Substitutions in a minibinder against tRNA wybutosine-synthesizing protein 4

The target was the JmjC domain of tRNA wybutosine-synthesizing protein 4 from Neurospora crassa.

Target sequence: PTEKPAVLSDDFPSLATDFVLPPELALVGDRLFSSVLRVSGPVNMWLHYDVMANVYCQIGGSKRMILFPPSDVEHLGFAPGASSSSIDVFSTLFGESSDSRYLAQVTHPHEAVMTPGDVLFLPPLWLHTATPTSDSSIAVNVFFRDLEGGCYAAGKDVYGN

Starting minibinder: MWKVVRIGGLKVKVREGENMLNVRIIPEDDSPEAKREALRLAAEFYREVIESGEFKVDLEKYKR

In silico complex, binder last:
């Protein structure tokens, strides 16, 4: 089964008879920094943050996302200057260890279950991670400058440095 | 693994693998017109990839 992209393509053509990005994005198109189409198998999105606001559009497949406000960063394994953490949020936050109970006390998780057609706005610096709930995923990110005053212009990481 | 192409002032980066595709589109300058055009081009690329079902991109189609 080399070239199994056909399996992905066969699964998704019916989900968007005429694909179009959310039309509201045109209203902020003059603030675009970059956009990414992502097509993949069932892979985790490691815990990380972006310094720019972005809009995440689920087009095919599904994911379970956990988001944390920036203030939770000190509890989630981010070194100063790092934009990602290797903590396994799903096993750690929902486990039964003393670490799991402490983490649940000091963090403020928000869950978003993303299915085709869902659009999520991710403010700057919000921490997020995802686990797949389908065999494949098609999604689009659109990153914007100066939407909701991110720290991009100040050159700072999530700790303010 | 990454292919990089410039199309009318746009930077397009493509990484294709056996079971993955990433397409990144970046405006080449900060003008509002360049940014709106990059978003429009992105929508065209995404529509073509999704509707074709092959998850391959012919970047030559978009060169000037």
């Amino acid at each position: 089964p080399t070239e199994k992209p056909a399996v992905l393509s066969d699964d998704f053509p019916s989900l968007a008879t005429d694909f179009v990005l959310p039309p509201e994005l045109a209203l902020v198109g003059d603030r675009l920094f970059s956009s990414v189409l992502r097509v993949s198998g069932p892979v985790n999105m490691w815990l990380h943050y972006d310094v720019m606001a972005n809009v995440y559009c689920q087009i095919g497949g599904s994911k379970r996302m956990i988001l944390f406000p920036p203030s939770d960063v000190e509890h989630l394994g981010f070194a100063p200057g790092a934009s990602s953490s290797s903590i396994d949020v799903f096993s750690t936050l929902f486990g039964e260890s003393s670490d799991s109970r402490y983490l649940a006390q000091v963090t403020h998780p928000h869950e978003a279950v993303m299915t085709p057609g869902d659009v999520l706005f991710l403010p700057p610096l919000w921490l997020h991670t995802a686990t797949p709930t389908s065999d494949s995923s098609i999604a689009v990110n659109v990153f914007f400058r100066d939407l909701e005053g991110g720290c991009y212009a100040a050159g700072k990481d999530v700790y303010g440095n | 693994m990454w292919k990089v192409v410039r199309i009318g002032g746009l930077k397009v980066k493509v990484r294709e693998g056996e079971n993955m595709l990433n397409v990144r589109i970046i405006p080449e300058d900060d003008s509002p017109e360049a940014k709106r055009e990059a978003l429009r081009l992105a929508a065209e690329f995404y529509r073509e990839v999704i509707e074709s079902g092959e998850f391959k991109v012919d970047l030559e189609k978009y060169k000037r």

All structures and binding outcomes described here were computed rather than measured.

In the first trial, the W2E/N22E variant looked like a better binder than the starting design in the prediction. Binder Asn22, on the third strand, had only grazed target Leu37 and Arg38, whereas Glu22 lay against target Val36 and formed a salt bridge with Arg38. Binder loop position 2 made no steady contact in either form. Charge pairing may have helped, but the substitutions came together and the binder shifted on the target. This variant became the incumbent, the best design so far and the basis for the next trial.

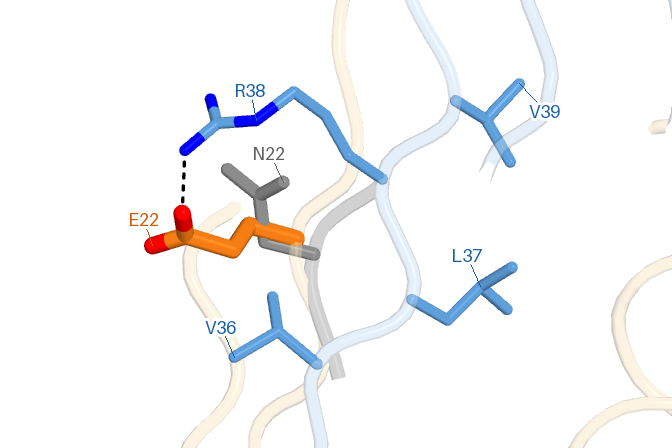
N22E beside target Val36, Leu37, Arg38 and Val39, with the old side chain gray, the new one orange and target residues blue. Only one of the repeated predictions is pictured each time, with dashes for its possible hydrogen bonds; the description keeps to bonds found in a majority of the models.

With A38N/Y46V, the binder was predicted to grip the target far worse, and the incumbent stayed. On the binder's helix, Ala38 had brushed target Leu32, while Tyr46 had hydrogen-bonded to target Ser35 and the Val36 backbone and rested against Leu37 and Val140. The variant could not be placed reliably, and this trial alone could not show which substitution was responsible.

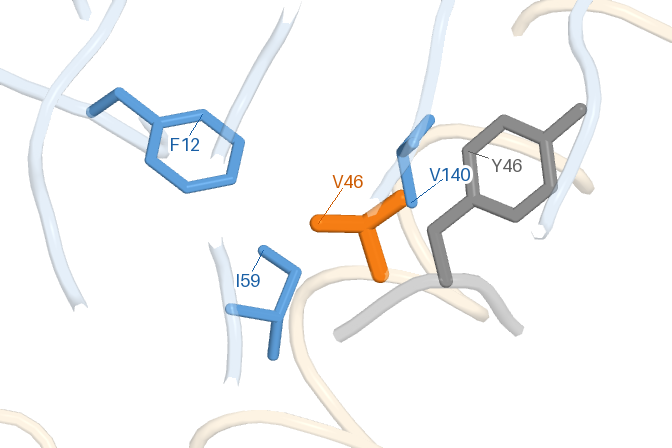
Y46V, with the old binder laid onto the new pose, near target Phe12, Ile59 and Val140.

E22S outperformed the incumbent in predicted binding and was carried forward. The small binder serine gave up the salt bridge to target Arg38 and only skimmed Val36, Leu37 and Arg38, while binder Arg24 regained a hydrogen bond to target Ser34. The contacts did not clearly explain the gain, but the salt bridge appeared dispensable here.

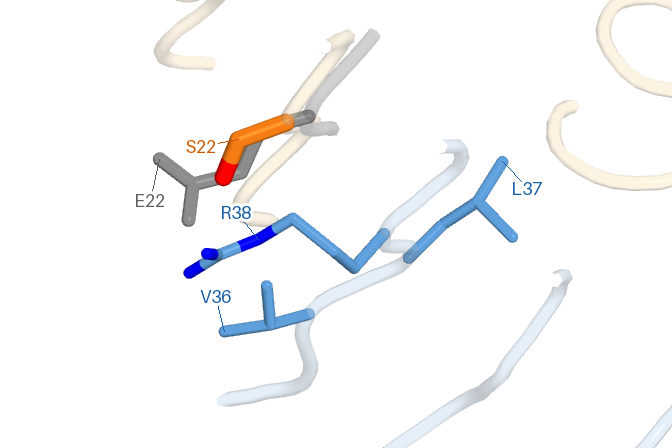
E22S beside target Val36, Leu37 and Arg38.

Predicted affinity fell sharply with L21I/S22E/R47K, which was discarded. Binder Ile21 kept the strand's backbone hydrogen bond to target Val39, and Glu22 restored the bridge to target Arg38. On the binder's helix, Lys47 lacked the arginine's light contact with target Ala16, and Tyr46 lost its hydrogen bonds to target Ser35. Since Glu22 had been tolerated before, suspicion fell on L21I or R47K.

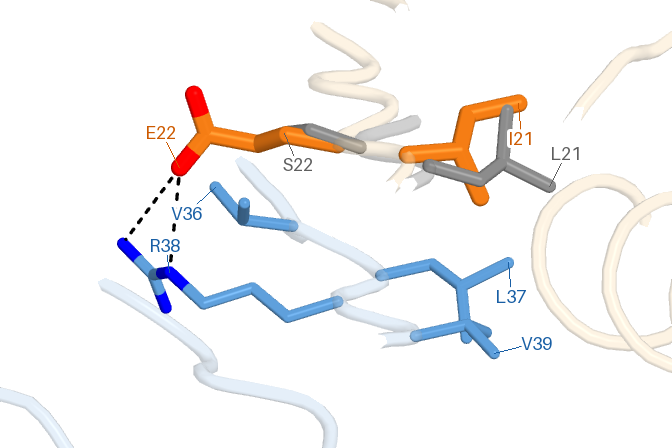
L21I and S22E beside target Val36, Leu37, Arg38 and Val39.

The S22E/Y46V/F55Y variant was modelled as a better binder and became the incumbent. Binder Glu22 again paired with target Arg38, and loop residue Tyr55 lay against target Val39 and Ser40, as the phenylalanine had. Binder Val46 gave up the tyrosine's hydrogen bonds and met target Ile59, while binder Leu21 and Val23 gained packing against target Val39 and Leu37, respectively. A smaller residue on the helix may have let the strand settle closer.

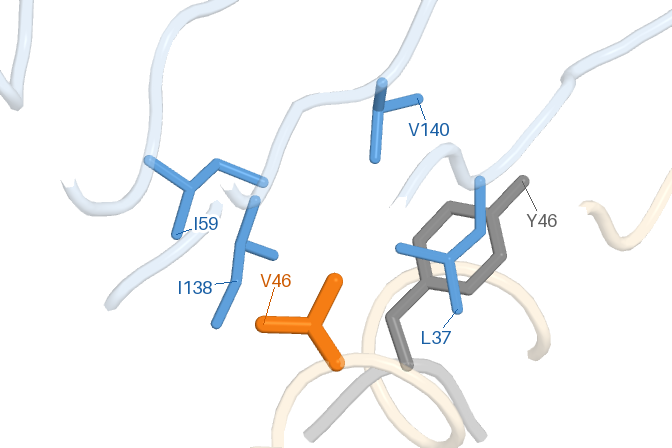
Y46V, with the old binder laid onto the new pose, near target Leu37, Ile59, Ile138 and Val140.

With K35V/V46M/I50M, the computed grip was far weaker, and the set was dropped. Binder Met46 reached beyond target Ile59 to Leu15, Leu37 and Ile138, and Met50 pressed on target Ile138, which the isoleucine had only grazed. Earlier in the helix, binder Val35 kept target Leu32 but lost the lysine's packing and hydrogen bond with Asp30. Added hydrophobic contact was thus not enough, perhaps because the longer side chains unseated the helix.

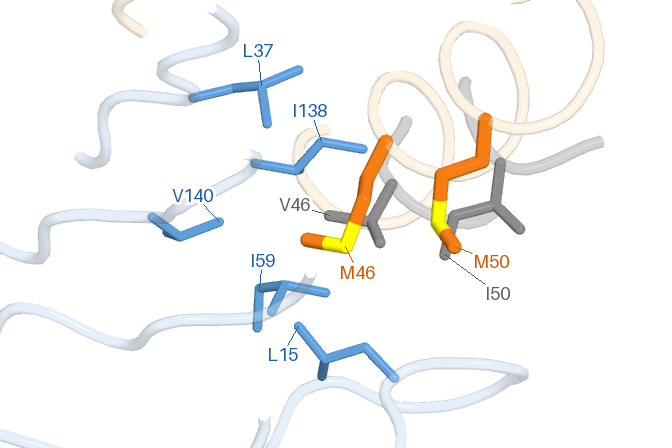
V46M and I50M among target Leu15, Leu37, Ile59, Ile138 and Val140.

Y55F matched the incumbent in predicted binding and was not adopted. Either ring lay against target Val39 and Ser40, so the hydroxyl seemed unimportant. This variant also differed from the first trial's only by Y46V, which pointed to the valine as a benefit. It differed from the second trial's only in retaining Ala38, which implicated A38N in that decline, possibly because a larger, polar side chain fitted poorly beside target Leu32.

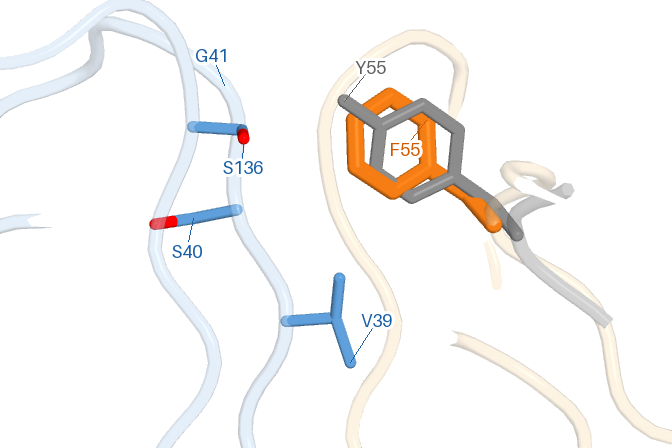
Y55F beside target Val39, Ser40, Gly41 and Ser136.

Expected affinity was essentially unchanged by E22D/V46A/Y55F, so the incumbent stood. The shorter binder Asp22 still reached target Arg38, though it no longer leaned on Val36. Binder Ala46 only brushed target Leu37, Ile59 and Ile138, and Phe55 added contact with target Gly41. Position 46 apparently needed little bulk.

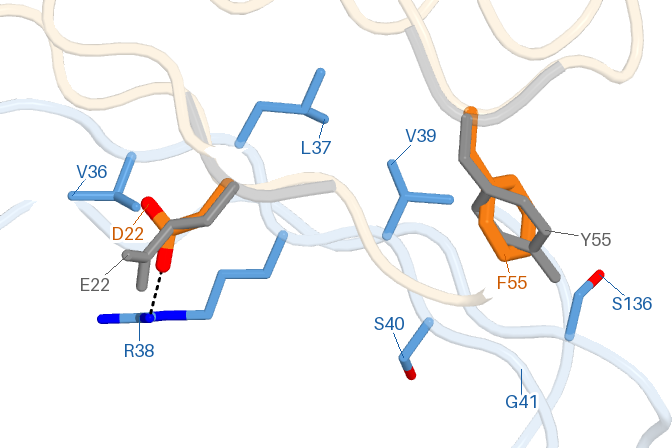
Y55F and E22D with the target stretch from Val36 to Gly41 and Ser136.

The I25E/E44Y variant looked like a far worse binder in the prediction and was rejected. Binder Ile25 had formed a backbone hydrogen bond with target Ser35, whereas helix residue Glu44 had no steady partner. A charge at position 25 may have disturbed the strand pairing, but without a trustworthy pose the cause remained open.

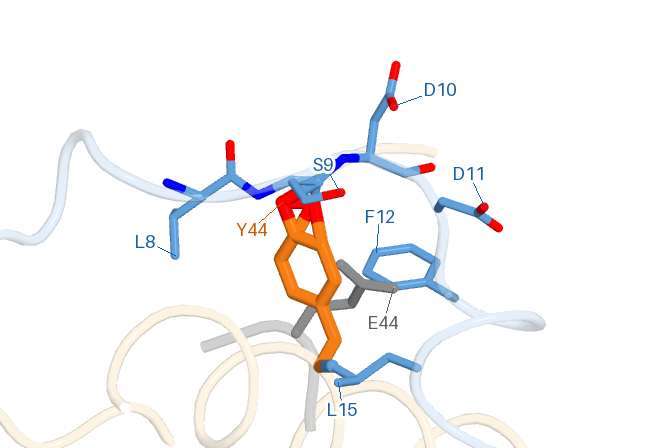
E44Y with target Leu8, Asp10, Phe12 and Leu15.

With R24L, the binder was expected to hold the target less well, and the arginine was kept. Binder Arg24 had lain across target Val36, close to the like charge of Arg38. Leucine removed that potential repulsion but made only glancing contact with target Ser34, Ser35 and Val36. The arginine's reach probably mattered more than its electrostatic cost.

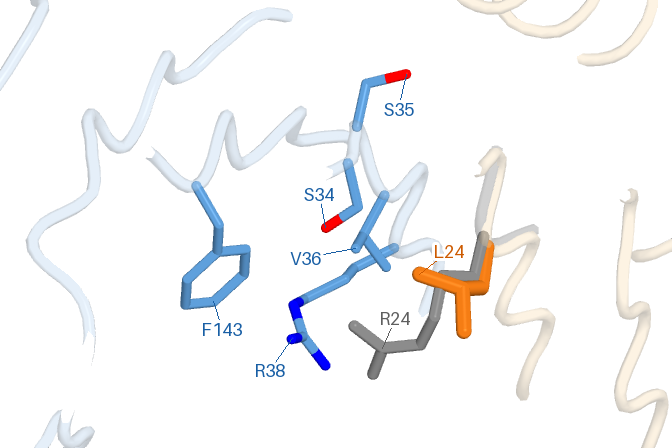
R24L near target Ser34, Ser35, Val36, Arg38 and Phe143.

E22F/D30E/V49W greatly underperformed the incumbent in predicted binding and was set aside. Binder Glu22 had paired with target Arg38, Val49 on the helix had touched target Val39, and binder loop residue Asp30 had no steady contact. The large aromatic rings may have obstructed docking, but the variant's placement was too uncertain to tell.

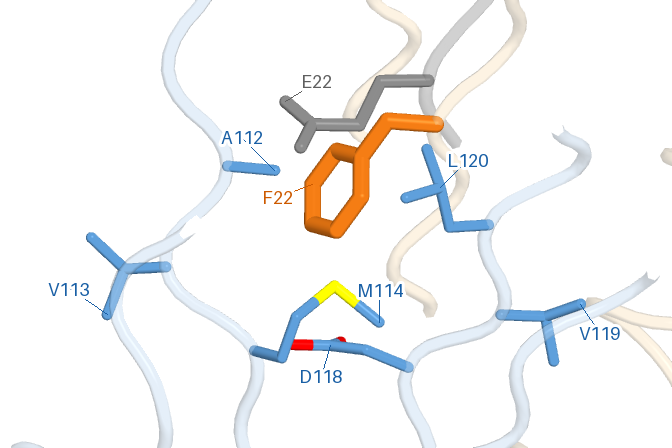
E22F, with the old binder laid onto the new pose, near target Val113, Met114, Asp118 and Leu120.

Predicted affinity improved slightly with A42L, which entered the incumbent. Ala42 on the binder's helix had scarcely reached target Ser35, whereas leucine nestled against target Leu21, Leu37 and Val140. Binder Ala43 also gained contact with target Leu21, and Arg47 with target Phe19, although binder Leu39 lost target Val142. The leucine probably filled a hydrophobic space that alanine had left open.

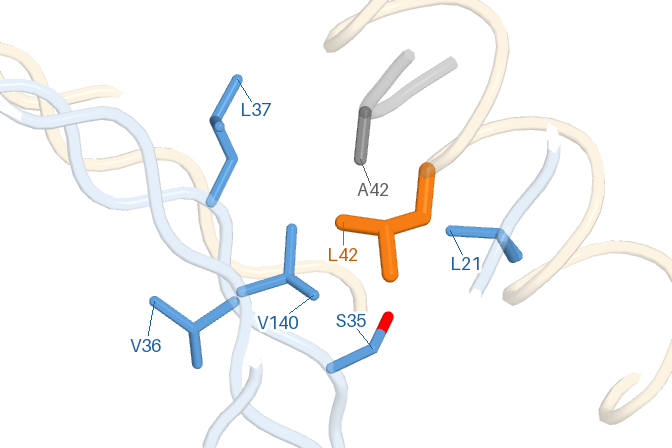
A42L among target Leu21, Ser35, Val36, Leu37 and Val140.

The R47I/S52W/G53L variant was modelled as a far poorer binder and was not kept. Binder Ile47 still touched target Phe19 but lost the arginine's hydrogen bond to that backbone and its contact with Ala16. Around the helix end, binder positions 52 and 53 had lacked steady partners; now Trp52 grazed target Thr2 and Glu3, and Leu53 met target Leu8. Binder Leu21 and Val23 meanwhile lost their packing, suggesting that peripheral contacts had come at the expense of central ones.

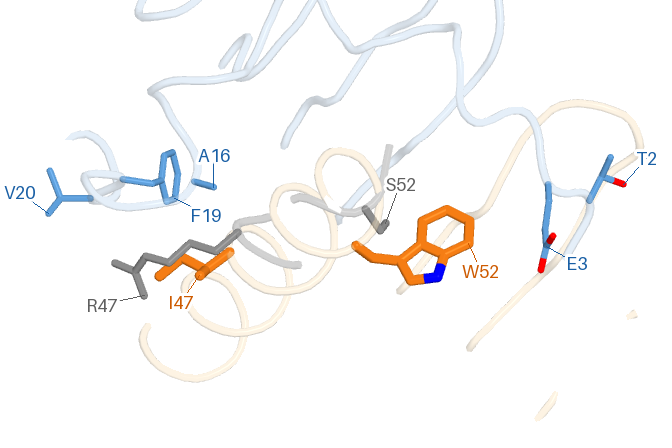
R47I and S52W near target Thr2, Glu3, Ala16, Phe19 and Val20.

With V46A/Y55P, the predicted grip was about the same, and the incumbent remained. Binder Val46 had by now rested against target Phe19, which alanine only skimmed. Binder Pro55 kept target Val39 but lost Ser40. An aromatic ring at position 55 therefore seemed unnecessary.

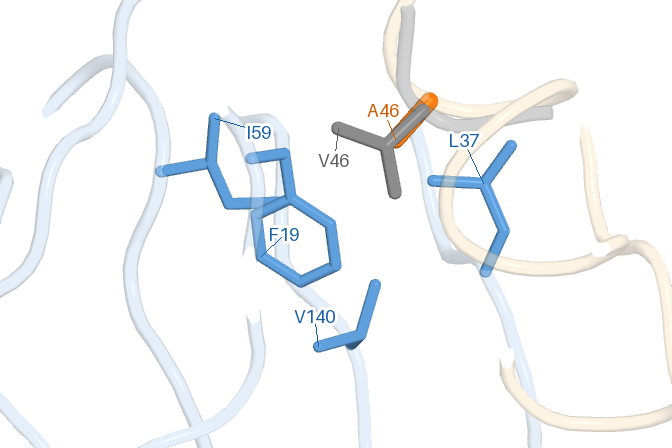
V46A near target Phe19, Leu37, Ile59 and Val140.

K11L/M20E/S52T was level with the incumbent in computed binding and was not carried forward. Binder positions 11, on the second strand, and 52, on the helix, made no steady contact before or after. Binder Glu20, like the methionine, only brushed target Val39 and Ser40. Their marginal locations probably explained the tolerance.

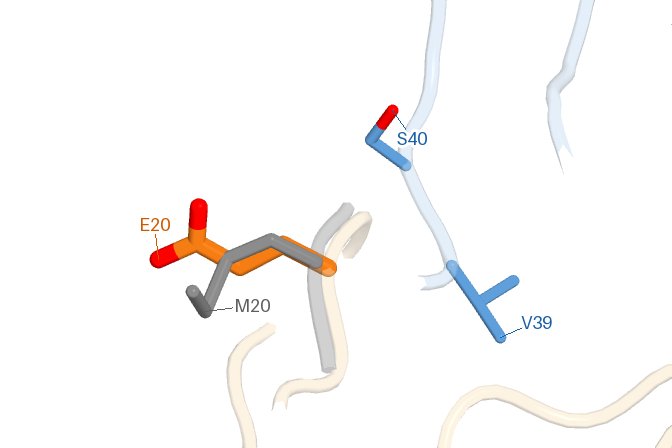
M20E beside target Val39 and Ser40.

Modelled affinity declined steeply with L42F, so leucine was retained. The binder's new ring kept target Leu37 and Val140 and exchanged Leu21 for Phe19, Ser35 and Val36. Binder Val23 lost its packing against target Leu37, as did binder Ala43 against target Leu21. With alanine slightly worse than leucine and phenylalanine far worse, the site seemed to reward filling modestly and to penalize a bulky, rigid ring heavily.

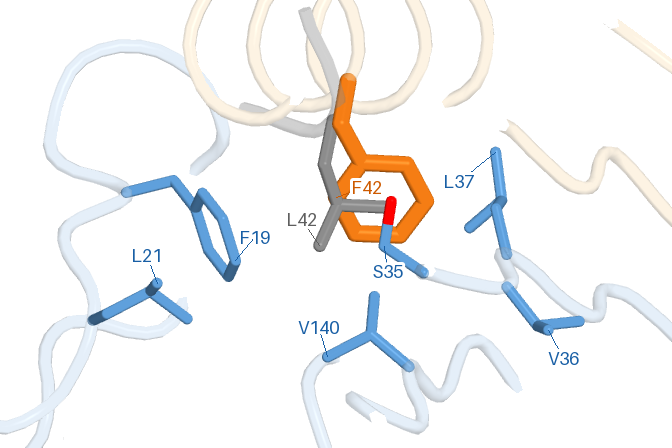
L42F among target Phe19, Leu21, Ser35, Val36, Leu37 and Val140.

The L42F/V46I/Y55P variant looked like a worse binder than the incumbent in the prediction and was dropped. Binder Phe42 made the same contacts as in the preceding trial, Ile46 extended from target Phe19 to Leu37, Ile59 and Val140, and Pro55 kept only target Val39. Binder Val23 again lost its packing, and binder Asn19 lost a backbone hydrogen bond to target Gly41. The accompanying substitutions appeared to soften the cost of the ring without removing it.

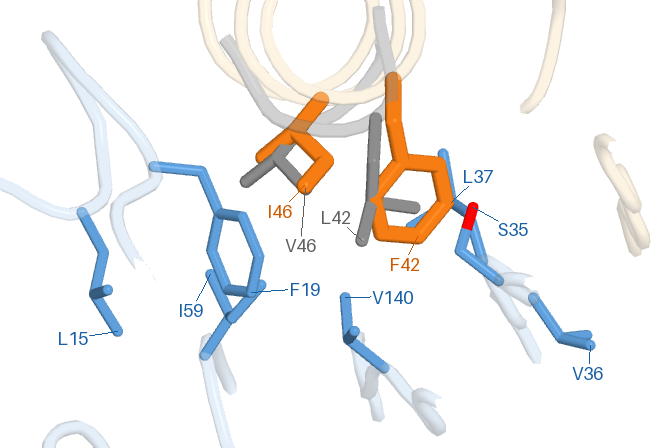
L42F and V46I among target Leu15, Phe19, Leu37, Ile59 and Val140.

The best design overall came from the A42L trial. It carried W2E/N22E/A42L/Y46V/F55Y, had a confidently modelled interface, and was predicted to bind far better than the starting design.

Final sequence: MEKVVRIGGLKVKVREGENMLEVRIIPEDDSPEAKREALRLLAEFVREVIESGEYKVDLEKYKR

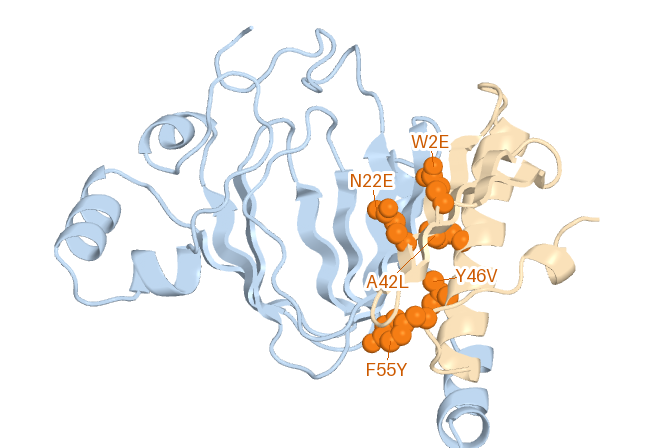
The final complex, with the target pale blue, the binder pale orange and side chains that differ from the start as orange spheres.

The predictions favored a binder that paired one strand with the target's strand and laid a helix over the adjoining hydrophobic surface. Binder Asn19, Leu21, Val23 and Ile25 made backbone hydrogen bonds to target Gly41, Val39, Leu37 and Ser35, respectively. Arginine was preferred to leucine at binder position 24, while position 22 accepted an acidic residue or serine opposite target Arg38.

On the binder's helix, the favored side chains were alanine at 38 beside target Leu32, leucine at 42 against target Leu21, Leu37 and Val140, and a small nonpolar valine or alanine at 46. Binder Leu39, Val49 and Ile50 extended the hydrophobic face, and Lys35 and Arg47 hydrogen-bonded to the target backbone, though none of these was tested alone. Binder position 55 tolerated tyrosine, phenylalanine or proline. The predictions argued against asparagine at 38, phenylalanine at 42 and, less certainly, a charge at 25 or added bulk toward the end of the helix.